# Minibinder mutations against a phage head-tail connector protein

The target was a phage head-tail connector protein from Bacillales.

Target sequence: MLNRVLIRKPDIDNDIAEELIRTAKDRIKLRVGYYEDVFPSELESIVVEVVCAMYNRMQLNQEGVDSERVDVFSVKFIANLLDEYDEELEAFKRKVHEEELEVSGHAKLRFL

Starting binder: SDEEERERILRELRQEYMARMQEYTEEAYETMKRGGSQEELDRIVEEMARLSAEYFAKVRAVQ

Predicted complex (target, then binder):
């Protein structure tokens, strides 16, 4: 994943790229309700695009702005950006939910 | 060459995107500095997010 970000943004510092990747993954996990240790490979392209959008905005920061307000704005930017991927994220959520039902939910109904 | 034309198109898309994002970012920071409402910032955020997604869609279409 880091390599895909570096291809698009070769000037990015590796430590910054890793922090942005972690942030984007965390926000996506919250959005889709996915808490497994291994990040789902079908969502990696969304992470890369979100990181690139976050980095582009960081390069445009101006001094003299309250850092807490900038942080809130940044979080809301990620949330609004993920809304633009809503179809793909909702499809992933349904896939995970259906897998959970197959493992845990149907046994009670089958024995009634 | 086809690759040189793609690189030119991608540079133009990026330059336009960055210019538009700069305008939104300046508007957002001026809003923060004057103590503007969260509702004002939320509208700017929505526009910036839509612009970003459109840019990435155009980049994908060129490749």
């Amino acid at each position: 994943m880091l390599n895909r970000v570096l291809i698009r943004k070769p000037d990015i510092d590796n430590d910054i790229a890793e922090e942005l990747i972690r942030t984007a993954k965390d926000r996506i996990k919250l959005r889709v309700g996915y808490y497994e240790d291994v990040f789902p490979s079908e969502l990696e392209s969304i992470v890369v695009e979100v990181v690139c959008a976050m980095y582009n905005r960081m390069q445009l920061n101006q001094e003299g702005v309250d850092s807490e307000r900038v942080d809130v704005f940044s979080v809301k930017f990620i949330a609004n950006l993920l809304d633009e991927y809503d179809e793909e994220l909702e499809a992933f959520k349904r896939k995970v939910h259906e897998e959970e039902l197959e493992v845990s939910g149907h046994a009670k109904l089958r024995f009634l | 060459s086809d690759e040189e034309e793609r690189e030119r198109i991608l540079r133009e898309l990026r330059q336009e995107y960055m210019a538009r994002m700069q305008e939104y970012t300046e508007e957002a920071y001026e809003t923060m500095k004057r103590g503007g409402s969260q509702e004002e910032l939320d509208r700017i955020v929505e526009e910036m997010a839509r612009l970003s997604a459109e840019y990435f869609a155009k980049v994908r279409a060129v490749q």

All structures and binding outcomes here were predicted by computation, not measured.

## M21→L + E46→Q + F56→W

This candidate was predicted to bind more weakly than the starting binder, the first template. It yielded no reliable pose. In the template, binder M21 lay against target F77, E46 grazed target N80, and F56 rested on target E49, C52 and A53, where tryptophan may have been too bulky.

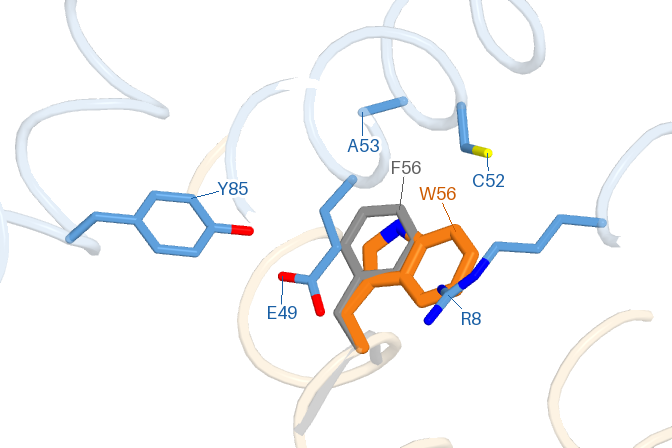
Binder F56→W near target E49, C52 and A53, with the old side chain gray, the new one orange and target residues blue. Each close-up shows one of several predicted models, with close polar atoms joined by dashes; the discussion ignores those that don't recur across predictions.

## Y17→T + M32→K + A49→W

The modelled interaction got weaker, and the binder could not be placed with confidence. Y17 had only brushed the target, but M32 had nestled among target V65, R69, V70 and F73, and A49 against target N80 and L81. Charge at the first of those sites or bulk at the second could have interfered.

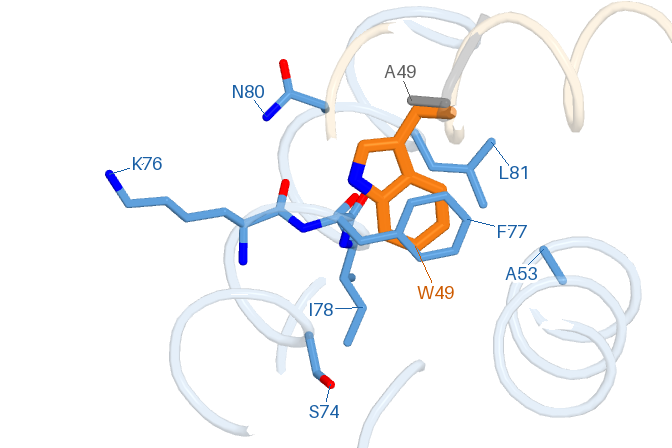
Binder A49→W near target F77, N80 and L81.

## M18→V + Q38→L + E46→P

These mutations came out behind in the prediction, without a dependable pose. Binder M18 had leaned on target N56, while Q38 and E46 were peripheral. Valine has less reach than methionine, and proline could have disrupted the binder's second helix.

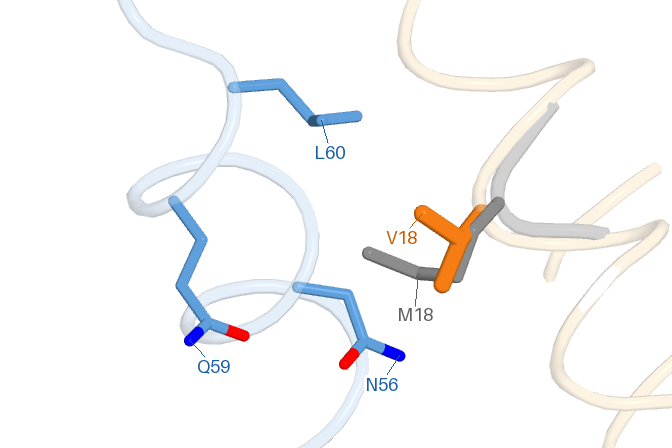
Binder M18→V near target N56 and L60.

## V45→I + A53→E

Predicted binding was weaker, and the pose was uncertain. Binder V45 had fitted against target F73, K76, F77 and N80, perhaps with no room for isoleucine. Binder A53 had touched target E84, which a glutamate might repel.

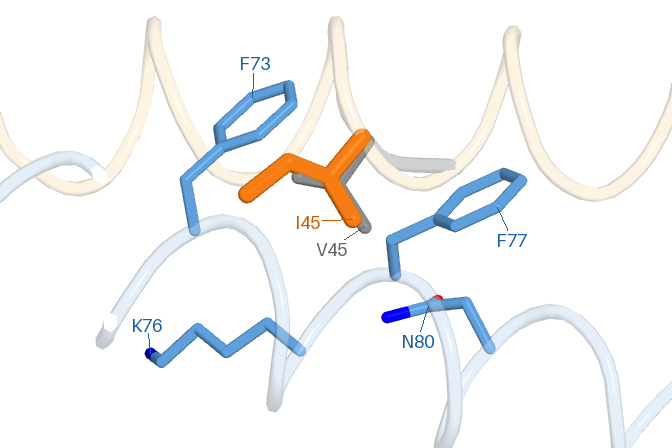
Binder V45→I near target F73, K76, F77 and N80.

## M32→Y + F56→V

The candidate underperformed in silico and had no convincing pose. A rigid ring may have suited target V65, V70 and F73 less well than flexible methionine, while valine would cover less of target C52 and A53 than phenylalanine had.

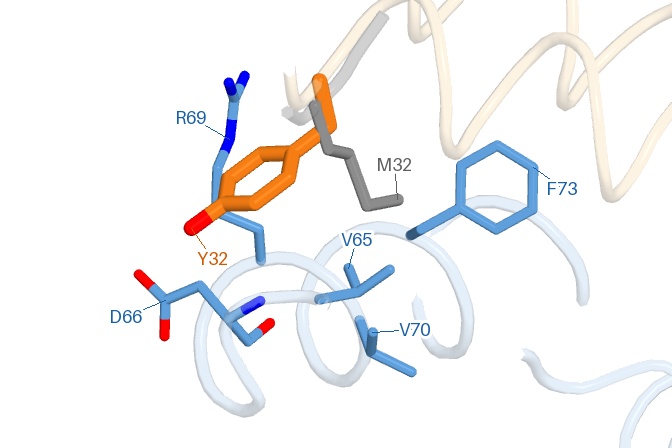
Binder M32→Y near target V65, V70 and F73.

## T25→S + Y29→R + Q38→K

This combination was predicted to bind more weakly, with its placement unresolved. Binder T25 had touched target L60, and Y29 had hydrogen-bonded to target R57 while lying along the loop at N61, Q62 and V65. Lysine at binder position 38 would have added positive charge near target R69 and K76, a possible source of repulsion.

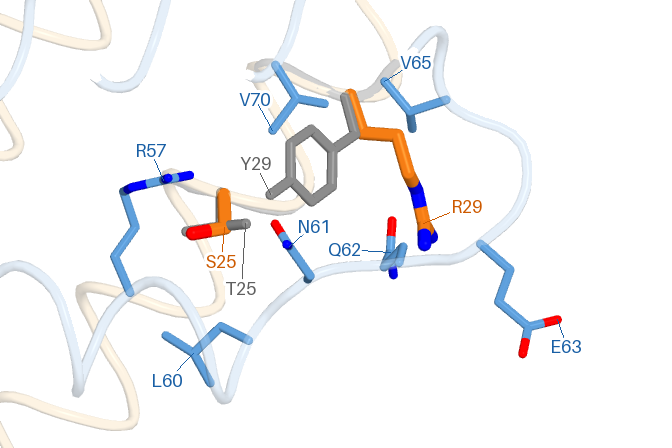
Binder Y29→R and T25→S near target R57, L60 and V65.

## Y29→R + Q38→E + V45→A

Predicted binding was far stronger, and this candidate became the template. Binder E38 formed a salt bridge with target R69, which glutamine had only skimmed. A45 kept contact with target F73, K76 and F77 but let go of N80. R29 lost tyrosine's hydrogen bond and made only glancing loop contacts. Elsewhere, binder Y17 gained a hydrogen bond to target E49, and Y17 and M18 met target R8.

Since Y29→R also appeared in the previous candidate, complementary charge at 38 and a smaller side chain at 45 were plausible explanations, though neither was tested alone.

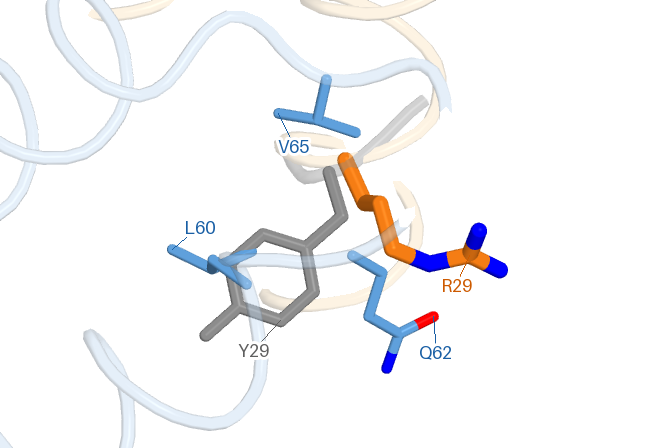
Binder Y29→R near target L60, Q62 and V65.

## M32→R + L41→Y + R60→K

The modelled interaction got much weaker, leaving no trustworthy pose. Binder M32 and L41 had both made nonpolar contact with target F73, which larger, more polar replacements may have disturbed. R60 had formed a salt bridge with target E88, a role lysine could in principle have kept.

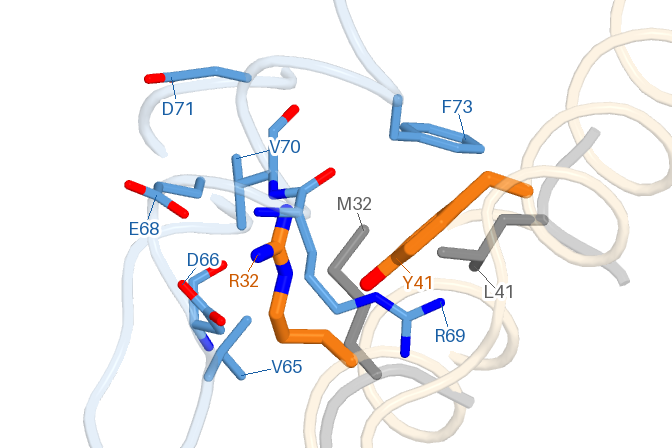
Binder M32→R and L41→Y near target R69, V70 and F73.

## L10→K + S52→F

This pair came out far behind in the prediction and could not be positioned reliably. Binder L10 had no consistent target contact, whereas S52 had hydrogen-bonded to target Y85. Phenylalanine could not make that bond and may have crowded the site.

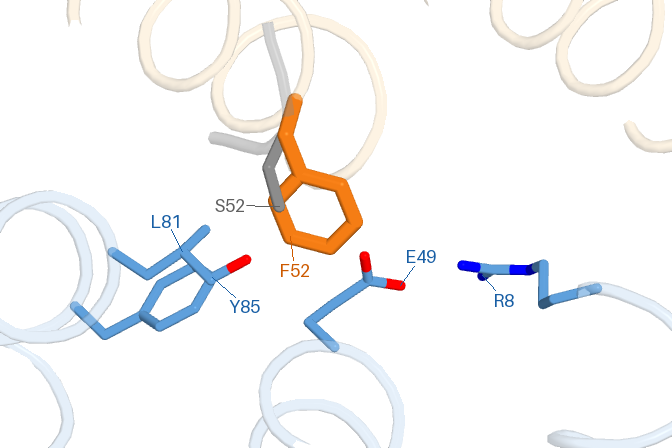
Binder S52→F near target L81 and Y85.

## D42→E + E46→Q + A49→F

The candidate was predicted to bind far more weakly, with no settled pose. Binder D42 had formed a salt bridge with target K76, and glutamate kept that charge; E46 had scarcely reached target N80. As with tryptophan earlier, a ring at binder position 49 may not have fitted against target N80 and L81.

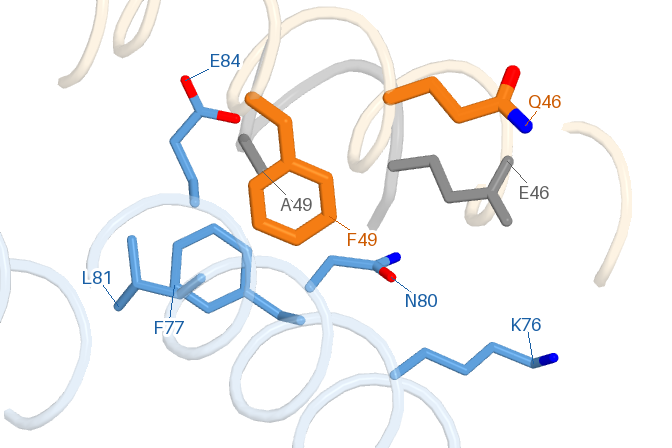
Binder A49→F and E46→Q near target N80, L81 and E84.

## M32→Y + F56→W

These mutations underperformed heavily in silico, and the pose was again uncertain. In this template, binder M32 met target V65, R69, V70 and F73, while F56 met target S45, E49 and Y85. Both replacements added bulk at occupied sites, and both had appeared in earlier candidates with weaker predictions.

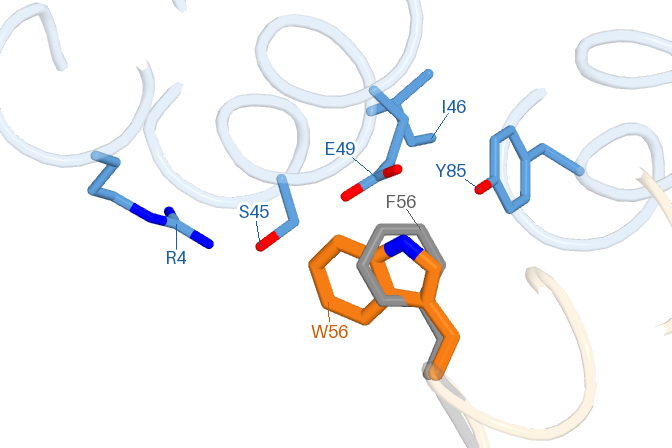
Binder F56→W near target S45, E49 and Y85.

## R29→M + R50→L

Predicted binding was much weaker. Binder M29 settled against target L60 and V65, and L50 against target E84, where the arginines had made only light contact. However, hydrogen bonds from binder T25 to target N56 and binder S52 to target Y85 disappeared. The added packing may not have made up for them, or for removing positive charge near target E84.

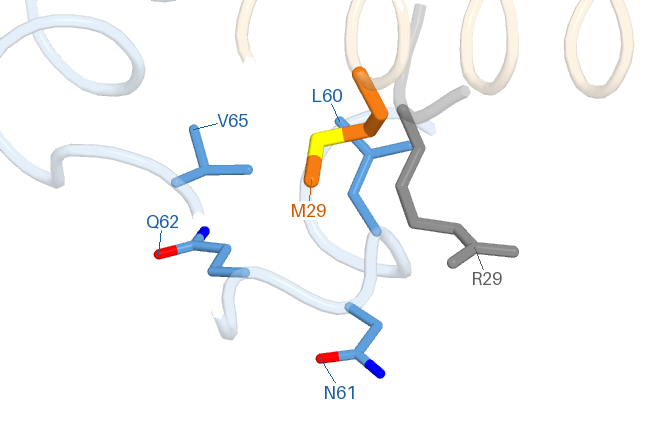
Binder R29→M near target L60 and V65.

## T25→N + E46→K

This candidate was predicted to bind far more tightly and became the template. Binder N25 kept threonine's contact with target L60 but traded its hydrogen bond to N56 for bonds to Q62 and the backbone of N61. An amide can both donate and accept hydrogen bonds, which probably suited this polar loop.

Binder K46 rested against target N80, which glutamate had only grazed. Binder Y17 moved from target R8 and E49 to pack against and hydrogen-bond with N56. The two mutations' contributions could not be separated.

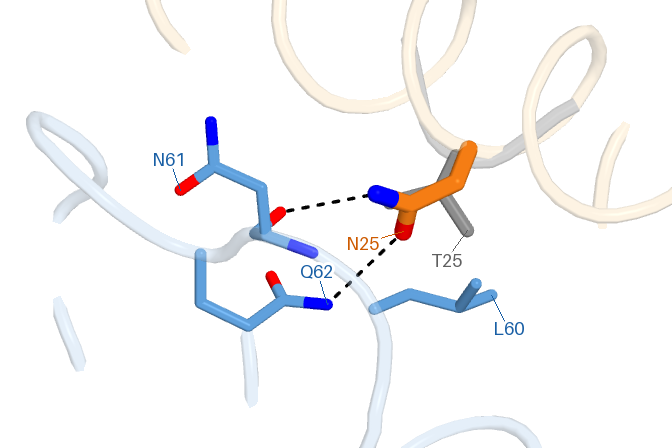
Binder T25→N near target L60, N61 and Q62.

## A45→S + F56→Y

The modelled interaction got far weaker, and the binder adopted a different pose. Position 45 left target F73 and K76 for S74 and the backbone of V75. Position 56 left target E49, C52 and A53 for R22 and a hydrogen bond to D26. The added hydroxyls may have been poorly accommodated at the original packing sites.

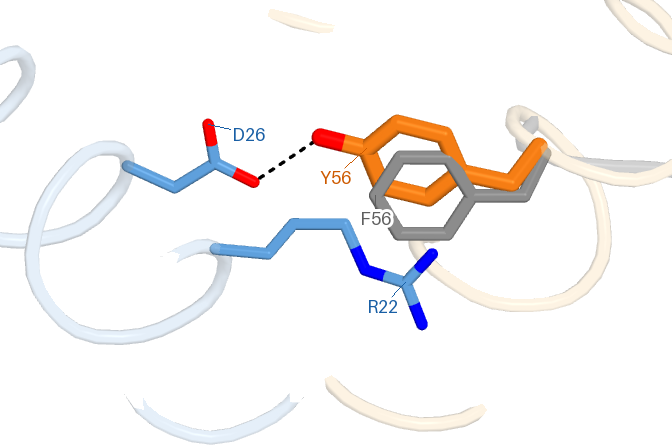
Binder F56→Y near target R22 and D26.

## Y17→L + M32→K

The candidate came out far behind in the prediction. Binder L17 lost tyrosine's hydrogen bond to target N56 and hardly reached it. K32 gained a salt bridge with target D71 and contact with F73, but gave up methionine's contacts with V65 and R69. Binder N25 also lost its loop hydrogen bonds, so the new charge pair apparently did not compensate.

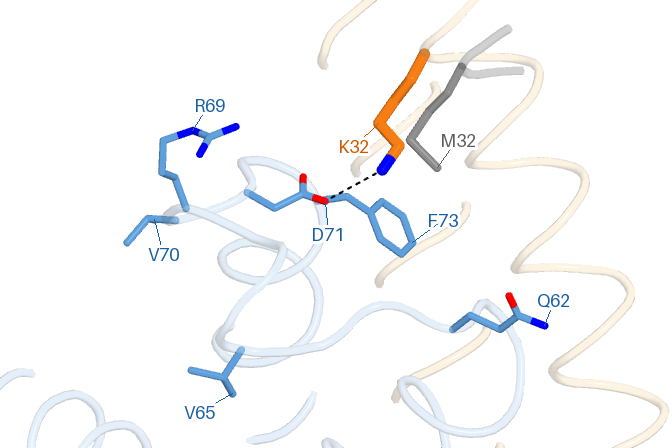
Binder M32→K near target V65, D71 and F73.

## N25→Y + A53→D

Predicted binding was much weaker, and the pose shifted. Binder Y25 reached target N56, L60 and F77, hydrogen-bonding to N56, but lost asparagine's bonds to the loop. Binder D53 put negative charge close to target E84 and E88. Either change could have contributed.

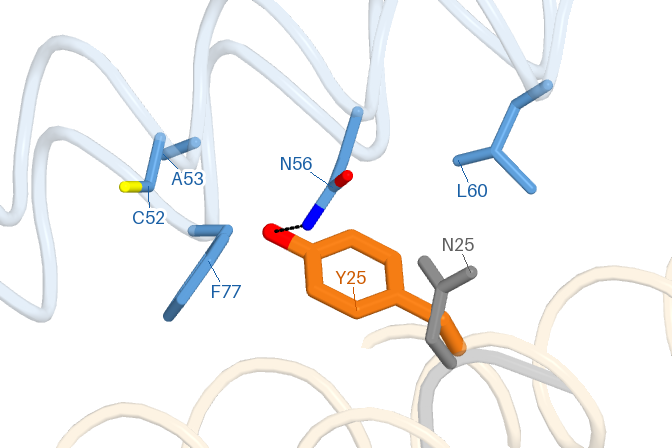
Binder N25→Y near target N56, L60 and F77.

## L41→R + F56→R

This pair underperformed badly in silico and gave no credible pose. Binder L41 had lain against target F73 and K76, and F56 against target E49, C52 and A53. Arginines may have been costly to bury there, even with E49 nearby.

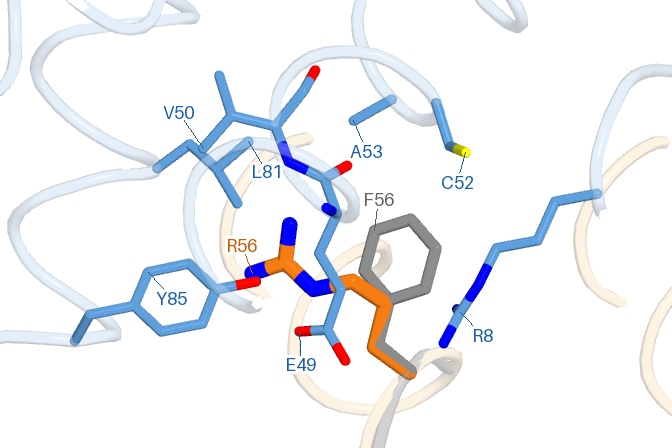
Binder F56→R near target E49, C52 and A53.

## R20→K + N25→S + K46→E

The candidate was predicted to bind far more weakly. Binder position 20 had no lasting target contact with either residue. S25 still touched target L60 but lost the hydrogen bonds to N61 and Q62, and E46 drew back from target N80. Binder M32 also lost its backbone hydrogen bond to target R69. The result supported the N25 and K46 pair without distinguishing between them.

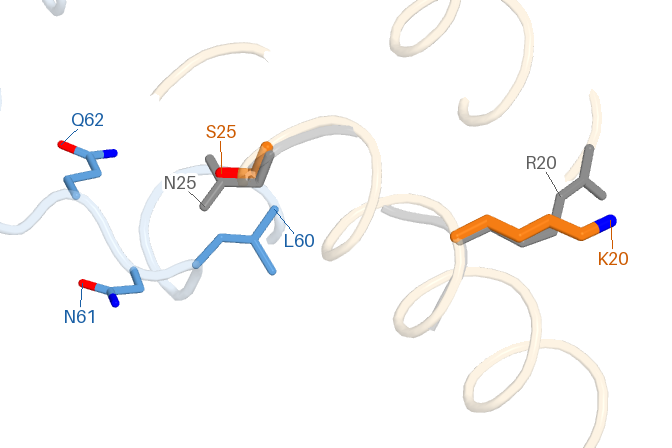
Binder N25→S and R20→K, shown with target L60, N61 and Q62.

## A53→M + F56→M

The modelled interaction got much weaker, with the binder in another pose. Binder M53 met target Q62 instead of E84, and M56 met target I16 and Q62 instead of E49, C52 and A53. Flexible chains may have fitted the original surface less well than a small methyl group and a flat ring.

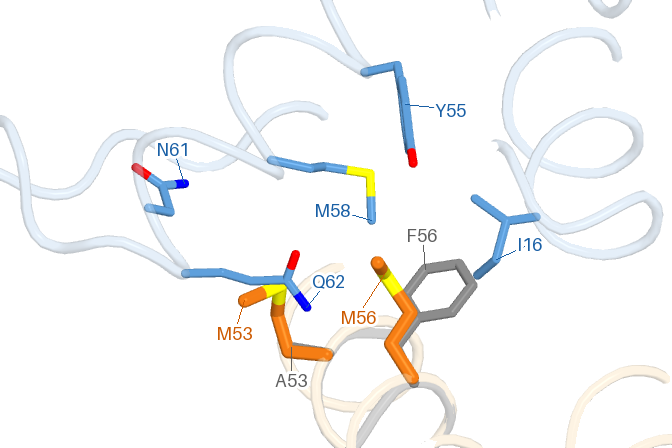
Binder A53→M and F56→M near target I16 and Q62.

## What the predictions favored

The best design carried T25→N + Y29→R + Q38→E + V45→A + E46→K. It was predicted to bind far more tightly than the starting binder, with a confidently modelled interface.

Final binder: SDEEERERILRELRQEYMARMQEYNEEARETMKRGGSEEELDRIAKEMARLSAEYFAKVRAVQ

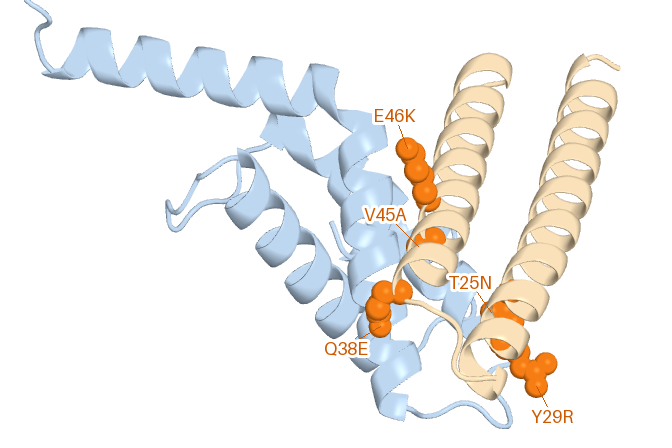
The final complex, with the target pale blue, the binder pale orange and side chains that differ from the start as orange spheres.

Mutations were always combined, so preferences at single positions remained inferences. The predictions favored nonpolar packing on target F73, F77 and L81, supplied by binder A28, L41, I44, M48 and small alanines at 45 and 49. Binder M32 covered target V65 and R69, and F56 covered target E49, C52 and A53.

Around this core, they favored hydrogen-bonding side chains: binder Y17 at target N56, N25 at the target loop, and R29, which in the final model bonded to the backbone of target N61 and E63. Binder K46 lay against target N80. Charges were complementary where binder E38 and D42 paired with target K76, and binder R60 with target E49.

The predictions argued against large rings at binder positions 32, 49 and 52, positive charge at 32 or 41, acids at 53 near target E84, and replacing F56, for which every substitute tried belonged to a candidate with weaker predicted binding.